# Reshaping a nanobody against a HicB-like antitoxin

The target was a bacterial protein containing a HicB-like antitoxin domain, of the kind found in toxin-antitoxin systems. Its binding site spanned a set of strands, the adjoining loops and one face of a helix.

Target sequence: MNEPHYHINLFWSGEDQCWIADVPDLKPCSAHGDTRSEAIANINDAIQGWLETASERGMPIPEPRYRPAIYA

Starting nanobody: EVQLVESGGGVVQPGGSLRLSCAASGFPFRLYGMYWYRQAAGIERELIASIGLLGDAFYVDSVKGRFTISRDNSENTMYLQMNSLRAEDTGLYYCASAKVSYAFPPPGEFDYWGQGTLVTVSS

The predicted pose of the binder on its target:
């Protein structure tokens, strides 16, 4: 019932000229977009797809263990 | 025009190795998740491995430890190194790509598919 609170890294890629979103606790789980908002919408879809497929296959749902460096 | 072209398939003895390639063009390869599927005769395509934008990989249990997926963004090419091949690995191997990258997307979410390369493992 409770959805895990996964960390999302969101950063600009100068080489690709877009925003990249990545979920370190779900491997792989990434998306991109021309704006921050688009990248976040796409990564939210990817998280849901990851969790739905894992549930259908009976696989364990990873716990959110990632800690951003600013809390170190 | 978007293309995914698999190559490297062939006939090999059990215990042998093959390396498959998937050459991509016409889309921003490094921004897409990439996937290997295989299809044995009479069954649906099954995902065997995936690799994300950042190089993180997922494998199904039947190939884990034997197969290695990798990508070279400078060459727009994905690879599958297949070691310790078994007869049950026989099938048509497809590459696929998706804009939203996660380990095992539903079949209808792939943007592009290749035509496949045949791998036959026989004595």
């Amino acid at each position: 019932m409770n959805e895990p609170h996964y960390h999302i890294n969101l950063f600009w890629s100068g080489e690709d000229q877009c925003w990249i979103a990545d979920v370190p606790d779900l491997k792989p789980c990434s998306a991109h977009g021309d704006t921050r908002s688009e990248a976040i919408a796409n990564i939210n879809d990817a998280i849901q797809g990851w969790l739905e497929t894992a549930s259908e296959r009976g696989m364990p749902i990873p716990e959110p263990r990632y800690r951003p460096a600013i809390y170190a | 025009e978007v293309q995914l072209v698999e190559s490297g398939g062939g006939v090999v003895q059990p215990g042998g190795s093959l390396r498959l390639s998937c050459a991509a063009s016409g889309f921003p390869f490094r921004l897409y998740g990439m996937y290997w599927y295989r299809q044995a005769a009479g069954i649906e395509r099954e995902l065997i491995a995936s690799i994300g934008l950042l190089g993180d990989a997922f494998y199904v249990d039947s190939v884990k430890g034997r197969f290695t997926i990798s990508r070279d963004n400078s060459e727009n090419t994905m690879y599958l190194q297949m070691n310790s091949l078994r007869a049950e690995d026989t099938g048509l191997y497809y590459c696929a790509s998706a804009k939203v990258s996660y380990a095992f997307p539903p079949p209808g979410e792939f943007d592009y598919w290749g035509q496949g390369t045949l791998v036959t493992v026989s004595s």

All structures and binding outcomes described here were computed rather than measured. Residues are numbered sequentially along each chain, not by an antibody scheme.

In the starting model, the binder's CDR3 ran between strand and helix, with Ser101 and Ala103 making main-chain hydrogen bonds to target Ser30 and Pro28. In CDR1, Arg30 formed salt bridges with target Glu15 and Asp16. Every substitution was made in the binder, and each mutant was compared with the parent sequence, meaning the best design at that point.

## 1. V100L

Val100 in CDR3 rested against Ala46 of the target helix. V100L behaved as an improved binder in the prediction and became the parent sequence. Leucine met target Asn42 instead, while binder Ala103 stopped packing against target Pro28. The longer side chain probably reached the helix more comfortably.

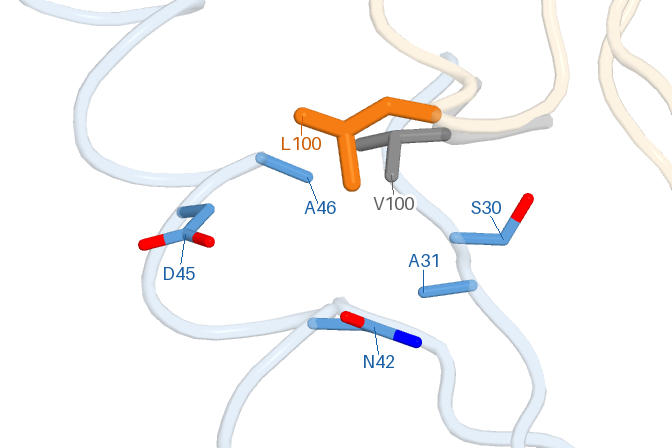
V100L near target Asn42, Asp45 and Ala46, with the old side chain gray, the new one orange and target residues blue. Only one of the repeated predictions is pictured each time, with dashes for its possible hydrogen bonds; a bond that most other predictions lack is treated as absent in the text.

## 2. P28T

The binder's own Pro28, in CDR1, had no persistent target contact. The P28T complex was predicted to bind less tightly, and the substitution was dropped. Threonine only grazed target Asp16, perhaps too little to repay the loss of proline's rigidity.

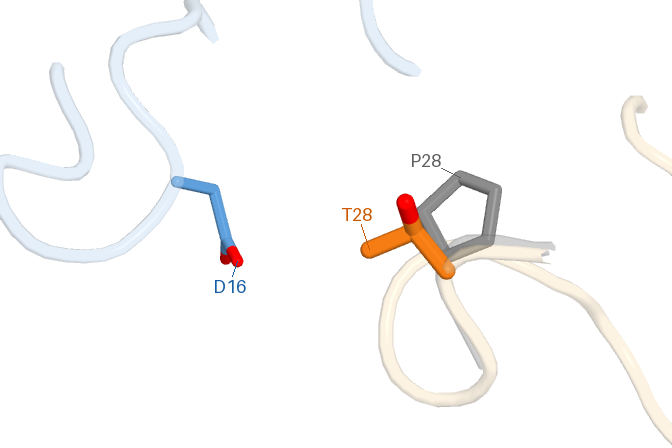
P28T beside target Asp16.

## 3. S50Y

Ser50 in CDR2 lay just within reach of target Pro28. With S50Y, the target was expected to find the nanobody a far looser partner, so serine stayed. No reliable bound arrangement emerged; there may have been no room for an aromatic ring.

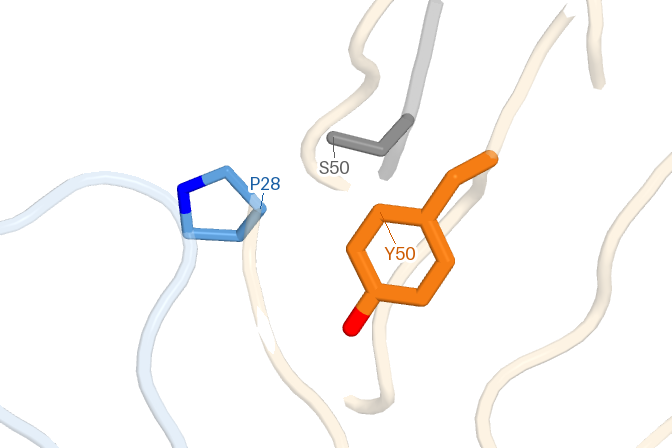
S50Y beside target Pro28.

## 4. F58E

Phe58 in CDR2 leaned on target Met59. F58E was computed to reduce affinity and was set aside. Glutamate left the methionine and merely brushed target Lys27 and Pro28, apparently giving up a hydrophobic contact without gaining a salt bridge.

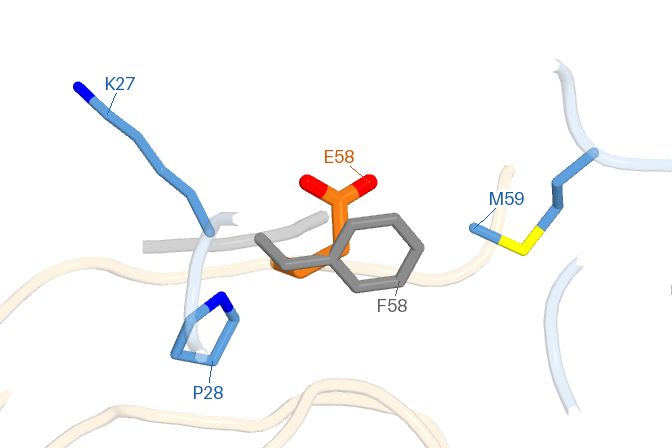
F58E with target Lys27, Pro28 and Met59.

## 5. L100P+Y102G+A103P

In CDR3, Leu100 touched target Asn42, and Tyr102 lay against target Cys29, Ala46, Gly49 and Trp50. Binder Ala103 hydrogen-bonded to the target's Pro28 backbone and touched its Trp50. For predicted binding, L100P+Y102G+A103P was detrimental, and it was not kept.

Pro100 met target Ala31 and Ala46, Gly102 only skimmed target Pro28, and Pro103 touched target Pro28 and Trp50 without the hydrogen bond. Losing both the ring and that bond probably hurt, though this mutant could not apportion the blame.

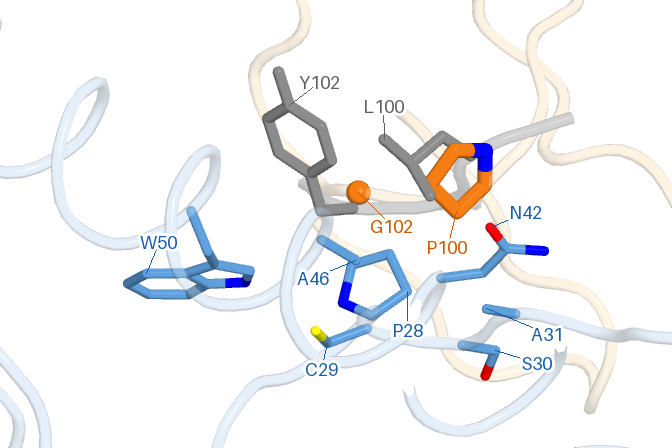
L100P and Y102G among target residues including Pro28, Ala31, Asn42, Ala46 and Trp50.

## 6. A103D

Ala103, bonded to target Pro28 and touching target Trp50, was next changed alone. A103D was modelled as a severely compromised binder and discarded. It could not be placed on the target with confidence, plausibly because a carboxylate is costly to bury between proline and tryptophan rings.

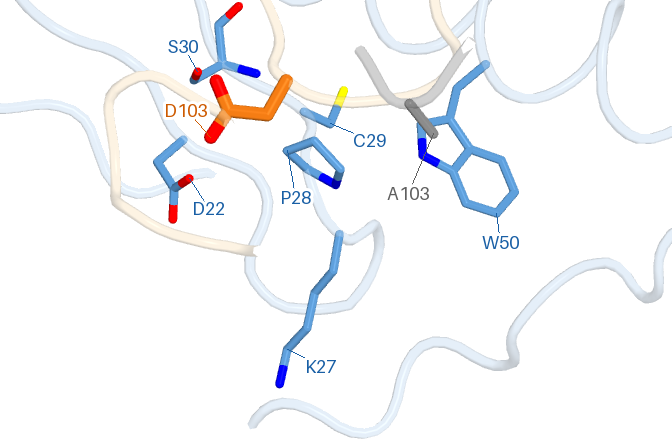
A103D laid onto the earlier design's pose, near target Lys27, Pro28 and Trp50.

## 7. A57V

Ala57 in CDR2 made no lasting contact with the target. The A57V complex was predicted to be less tight, leaving the parent sequence unchanged. Valine made only glancing contact with target Lys27 and Pro28, which did not explain the loss.

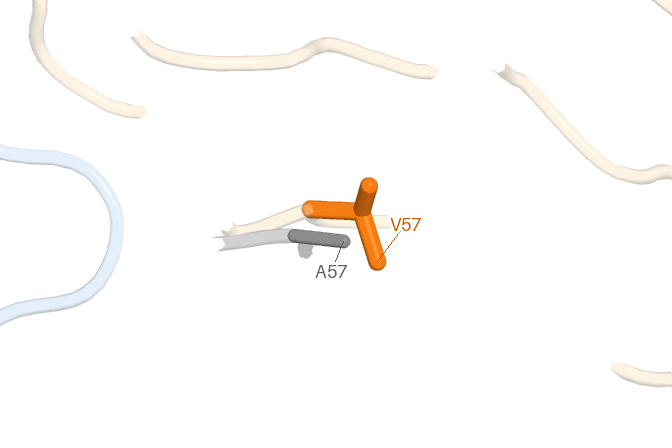
A57V, with no target residue close enough to be drawn.

## 8. A103P

This mutant put proline alone in place of Ala103, the CDR3 partner of target Pro28 and Trp50. A103P made the nanobody a looser partner in the prediction and was dropped. Proline touched both residues, but the main-chain hydrogen bond disappeared, consistent with its missing amide hydrogen and restricted backbone. Binder Asp56 no longer lay close to the like charge of target Asp22, but any relief was apparently insufficient.

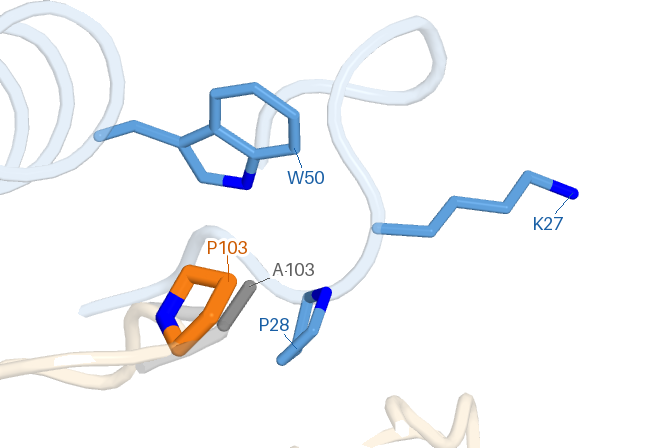
A103P with target Lys27, Pro28 and Trp50.

## 9. Y102W

Tyr102 in CDR3 nestled among target Cys29, Ala46, Gly49 and Trp50. Y102W was computed to be affinity-reducing, so tyrosine stayed. Tryptophan kept the helix contacts but lost target Cys29, although binder Ala103 regained its packing against target Pro28. The larger ring presumably fitted less well.

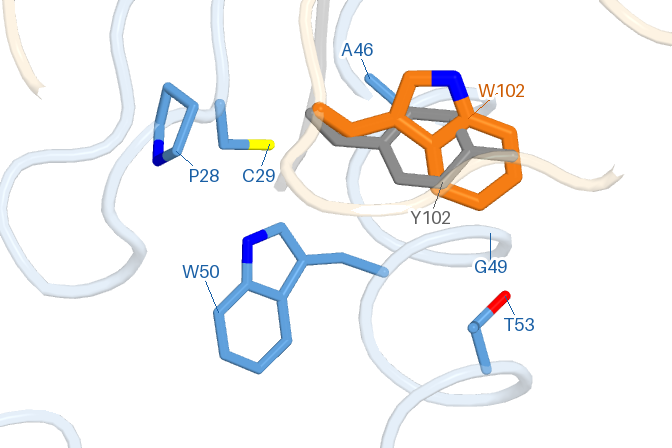
Y102W near target Cys29, Ala46, Gly49 and Trp50.

## 10. Y102T

The same Tyr102, spanning target Cys29 and the helix, was then shortened to threonine. As far as modelled binding went, Y102T was detrimental, and it was not retained. Threonine reached only target Ala46. With larger and smaller replacements both losing ground, this hollow seemed matched to tyrosine.

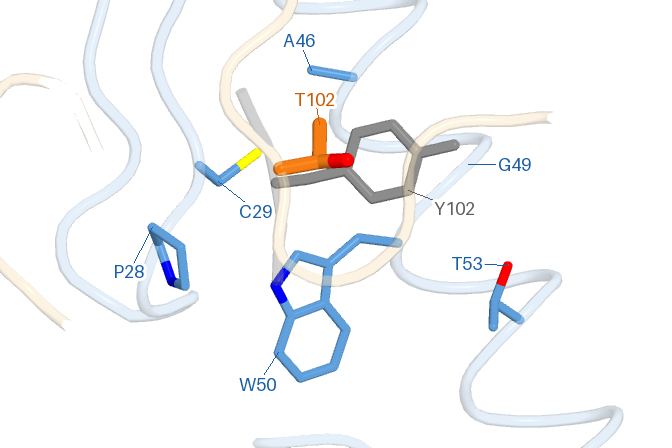
Y102T near target Cys29, Ala46, Gly49 and Trp50.

## 11. A57T+P106R+F110V

Neither Ala57 in CDR2 nor Phe110 in CDR3 engaged the target consistently, while Pro106 in CDR3 grazed target Thr53. A57T+P106R+F110V was predicted to be an improved binder, and all three substitutions entered the parent sequence.

Arg106 lay against target Thr53 and formed salt bridges with Glu52 and Glu56, a turn apart on the target helix. Thr57 only brushed target Lys27 and Pro28, Val110 found no regular partner, and binder Ala103 again nestled against target Pro28. Charge pairing was the likeliest source of the gain, but P106R was never tested alone.

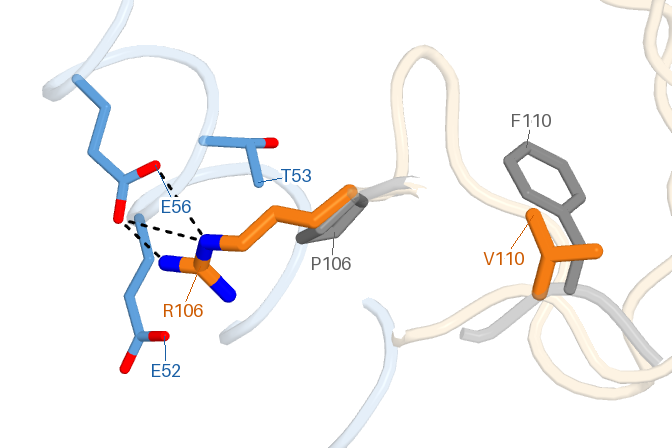
P106R and F110V with target Glu52, Thr53 and Glu56.

## 12. L31M

Leu31 in CDR1 contacted target Asp16, Cys18, Ile20 and His32, and its backbone hydrogen-bonded to that histidine. The L31M complex was expected to hold less tightly, so leucine remained. Methionine preserved all these interactions, leaving the result unexplained by contacts; its more flexible chain may have cost more to order.

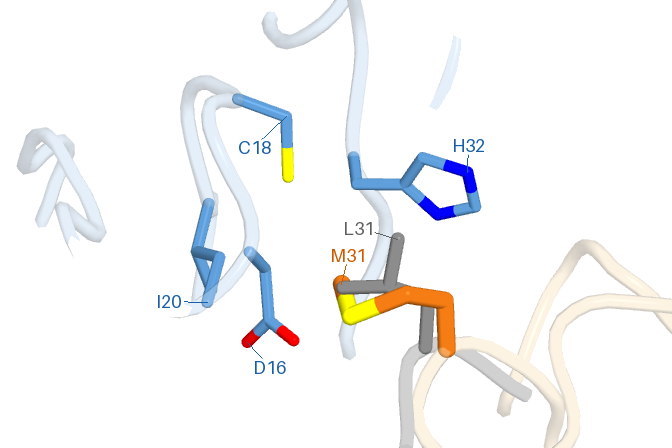
L31M with target Asp16, Cys18, Ile20 and His32.

## 13. L31S+L100Y+F104L

Leu31 occupied that same patch, Leu100 now touched target Asn42 and Asp45, and Phe104 in CDR3 covered target Trp50, Thr53, Ala54, Arg57 and Met59. With L31S+L100Y+F104L, the target was predicted to find a much looser partner, and the mutant was discarded.

Ser31 retained only target His32, while Tyr100 kept leucine's partners. Leu104 gained a backbone hydrogen bond to target Thr53 but lost Trp50 and Ala54, and binder Arg106 came away from that threonine. Thinner hydrophobic packing in both loops was a plausible cause, though no substitution was isolated.

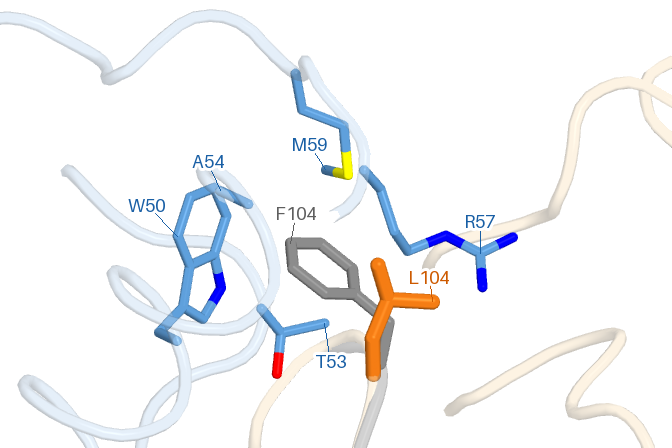
F104L with target Trp50, Thr53, Ala54, Arg57 and Met59.

## 14. L100W

Leu100, against target Asn42 and Asp45, was enlarged to tryptophan. L100W lowered the computed affinity and was not kept. The indole held target Asn42 but exchanged Asp45 for Ala31. Since leucine had also outdone valine, an intermediate size seemed to suit this position.

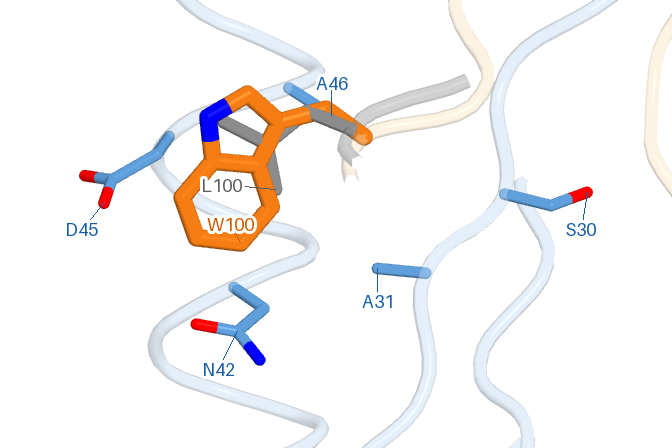
L100W near target Ala31, Asn42 and Asp45.

## 15. A103M

Ala103 sat against target Pro28 and Trp50, its main-chain hydrogen bond intact. For predicted binding, A103M was detrimental, and alanine stayed. Methionine reached target Trp50, Thr53, Ala54 and Met59, but the hydrogen bond was lost. Binder Tyr102 also lost target Cys29, and binder Phe104 lost target Trp50 and Ala54, suggesting that the long side chain crowded its neighbours.

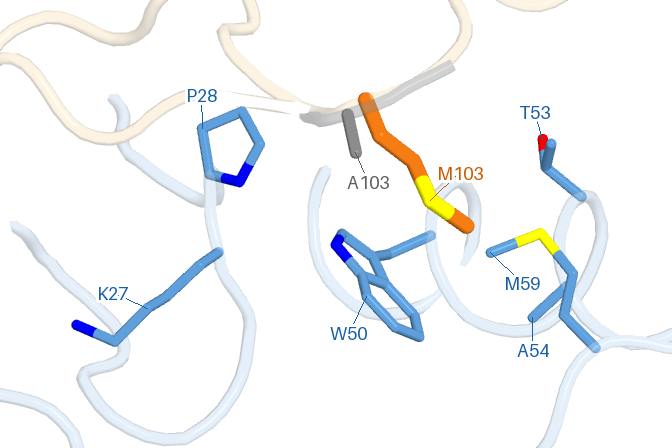
A103M near target Pro28, Trp50, Thr53, Ala54 and Met59.

## 16. P105M

Pro105 in CDR3 had no sustained target contact. P105M behaved as an improved binder in the model and was carried forward. Methionine had no regular target partner either, and binder Tyr102, Ala103 and Phe104 lost packing against target Cys29, Pro28 and Trp50, respectively. The contacts did not explain the gain; removing proline may have let the loop relax.

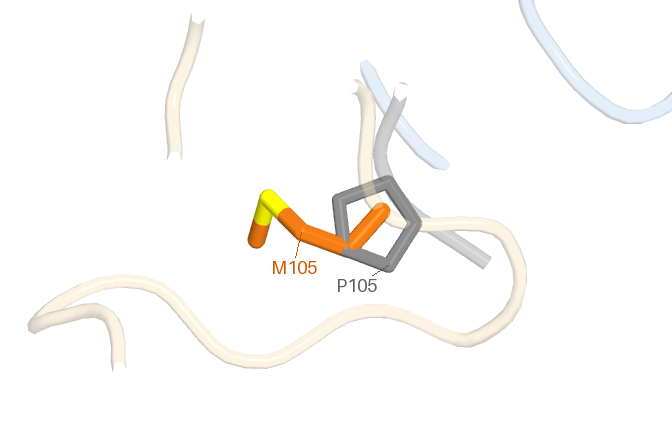
P105M, with no target residue near enough to be shown.

## 17. K99E+L100S+F104Q

In CDR3, Lys99 lay against target His32, Leu100 against target Asn42 and Asp45, and Phe104 now against target Arg57 alone. The K99E+L100S+F104Q complex was predicted to bind less tightly and was set aside.

Glu99 and Gln104 kept those partners and hydrogen-bonded to them, but Ser100 only skimmed target Ser30, Asn42 and Ala46. Binder Leu31 lost its hydrogen bond to target His32 and binder Ser101 its packing against target Ser30, although binder Ala103 regained packing with target Pro28. The new polar bonds probably failed to cover the combined losses.

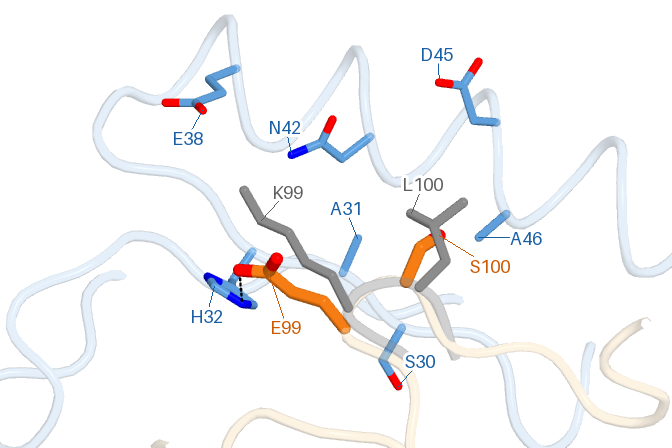
K99E and L100S near target Ser30, His32, Asn42 and Asp45.

## 18. A103P

Ala103, still bonded to target Pro28 and touching target Trp50, was changed to proline in the newer parent sequence. A103P was again expected to give a looser partner and was dropped. As before, proline touched both residues without the hydrogen bond, and binder Asp56 was no longer near target Asp22. The repeat strengthened the case that this backbone pairing mattered.

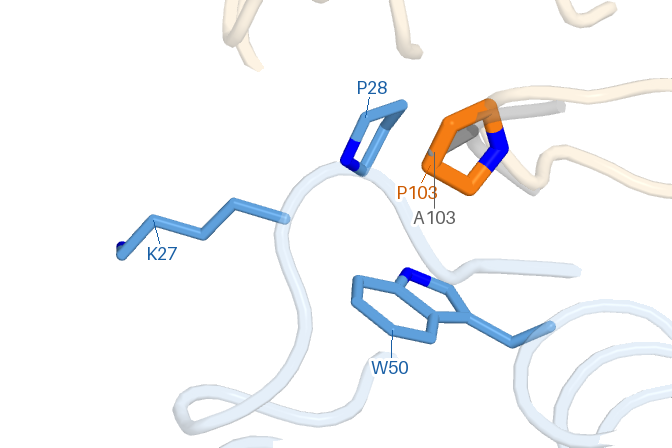
A103P beside target Lys27, Pro28 and Trp50.

## 19. L54R

Leu54 in CDR2 rested against target Asp22. L54R was computed to be roughly affinity-neutral, so the parent sequence stood. Arginine kept the contact and added a salt bridge, and binder Asp56 no longer sat close to that aspartate. The cost of desolvating and ordering arginine may have cancelled the benefit.

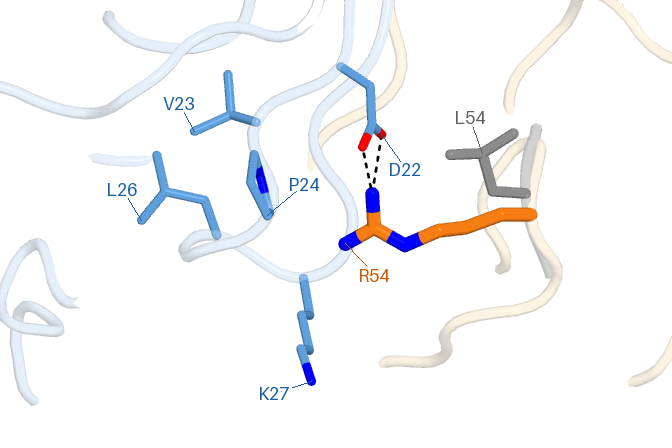
L54R near target Asp22, Pro24 and Lys27.

## The final design and what this target wants

The best design carried A57T+V100L+P105M+P106R+F110V. It was predicted to bind far better than the starting nanobody, with a confidently modelled interface.

Final sequence: EVQLVESGGGVVQPGGSLRLSCAASGFPFRLYGMYWYRQAAGIERELIASIGLLGDTFYVDSVKGRFTISRDNSENTMYLQMNSLRAEDTGLYYCASAKLSYAFMRPGEVDYWGQGTLVTVSS

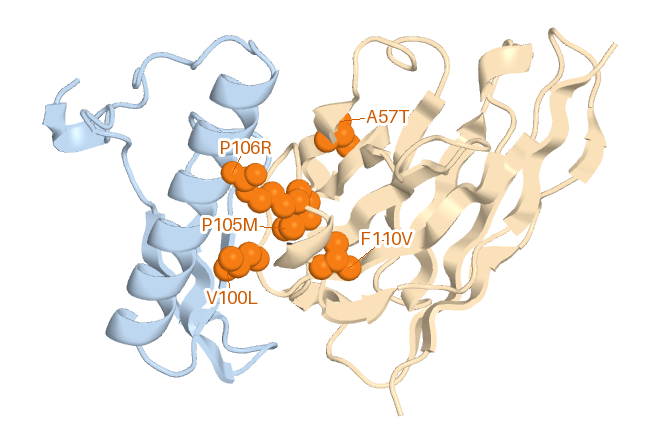
The final complex, with the target pale blue, the binder pale orange and side chains that differ from the start as orange spheres.

The predictions favored a CDR3 that paired its backbone with target Ser30 and Pro28 through Ser101 and a small Ala103. Around that anchor, they preferred a medium-sized leucine at binder position 100, against target Asn42 and Asp45, and tyrosine at 102, against target Ala46, Gly49 and Trp50. Arginine at 106, facing target Glu52 and Glu56, and phenylalanine at 104, beside target Arg57, also looked suitable, though both positions were changed only in combinations. Methionine was preferred to proline at 105 without any clear contact to account for it.

Outside CDR3, the models favored keeping binder Leu31 against target Cys18, Ile20 and His32, and binder Phe58 against target Met59. The salt bridges from binder Arg30 to target Glu15 and Asp16 persisted but were never probed.

The predictions argued most strongly against tyrosine at binder position 50, aspartate at 103, and the combination L31S+L100Y+F104L. They also disfavored proline or methionine at 103, tryptophan at 100, resizing Tyr102, threonine at 28 and valine at 57. An added salt bridge or hydrogen bond did not guarantee better predicted binding, particularly when existing packing was given up for it.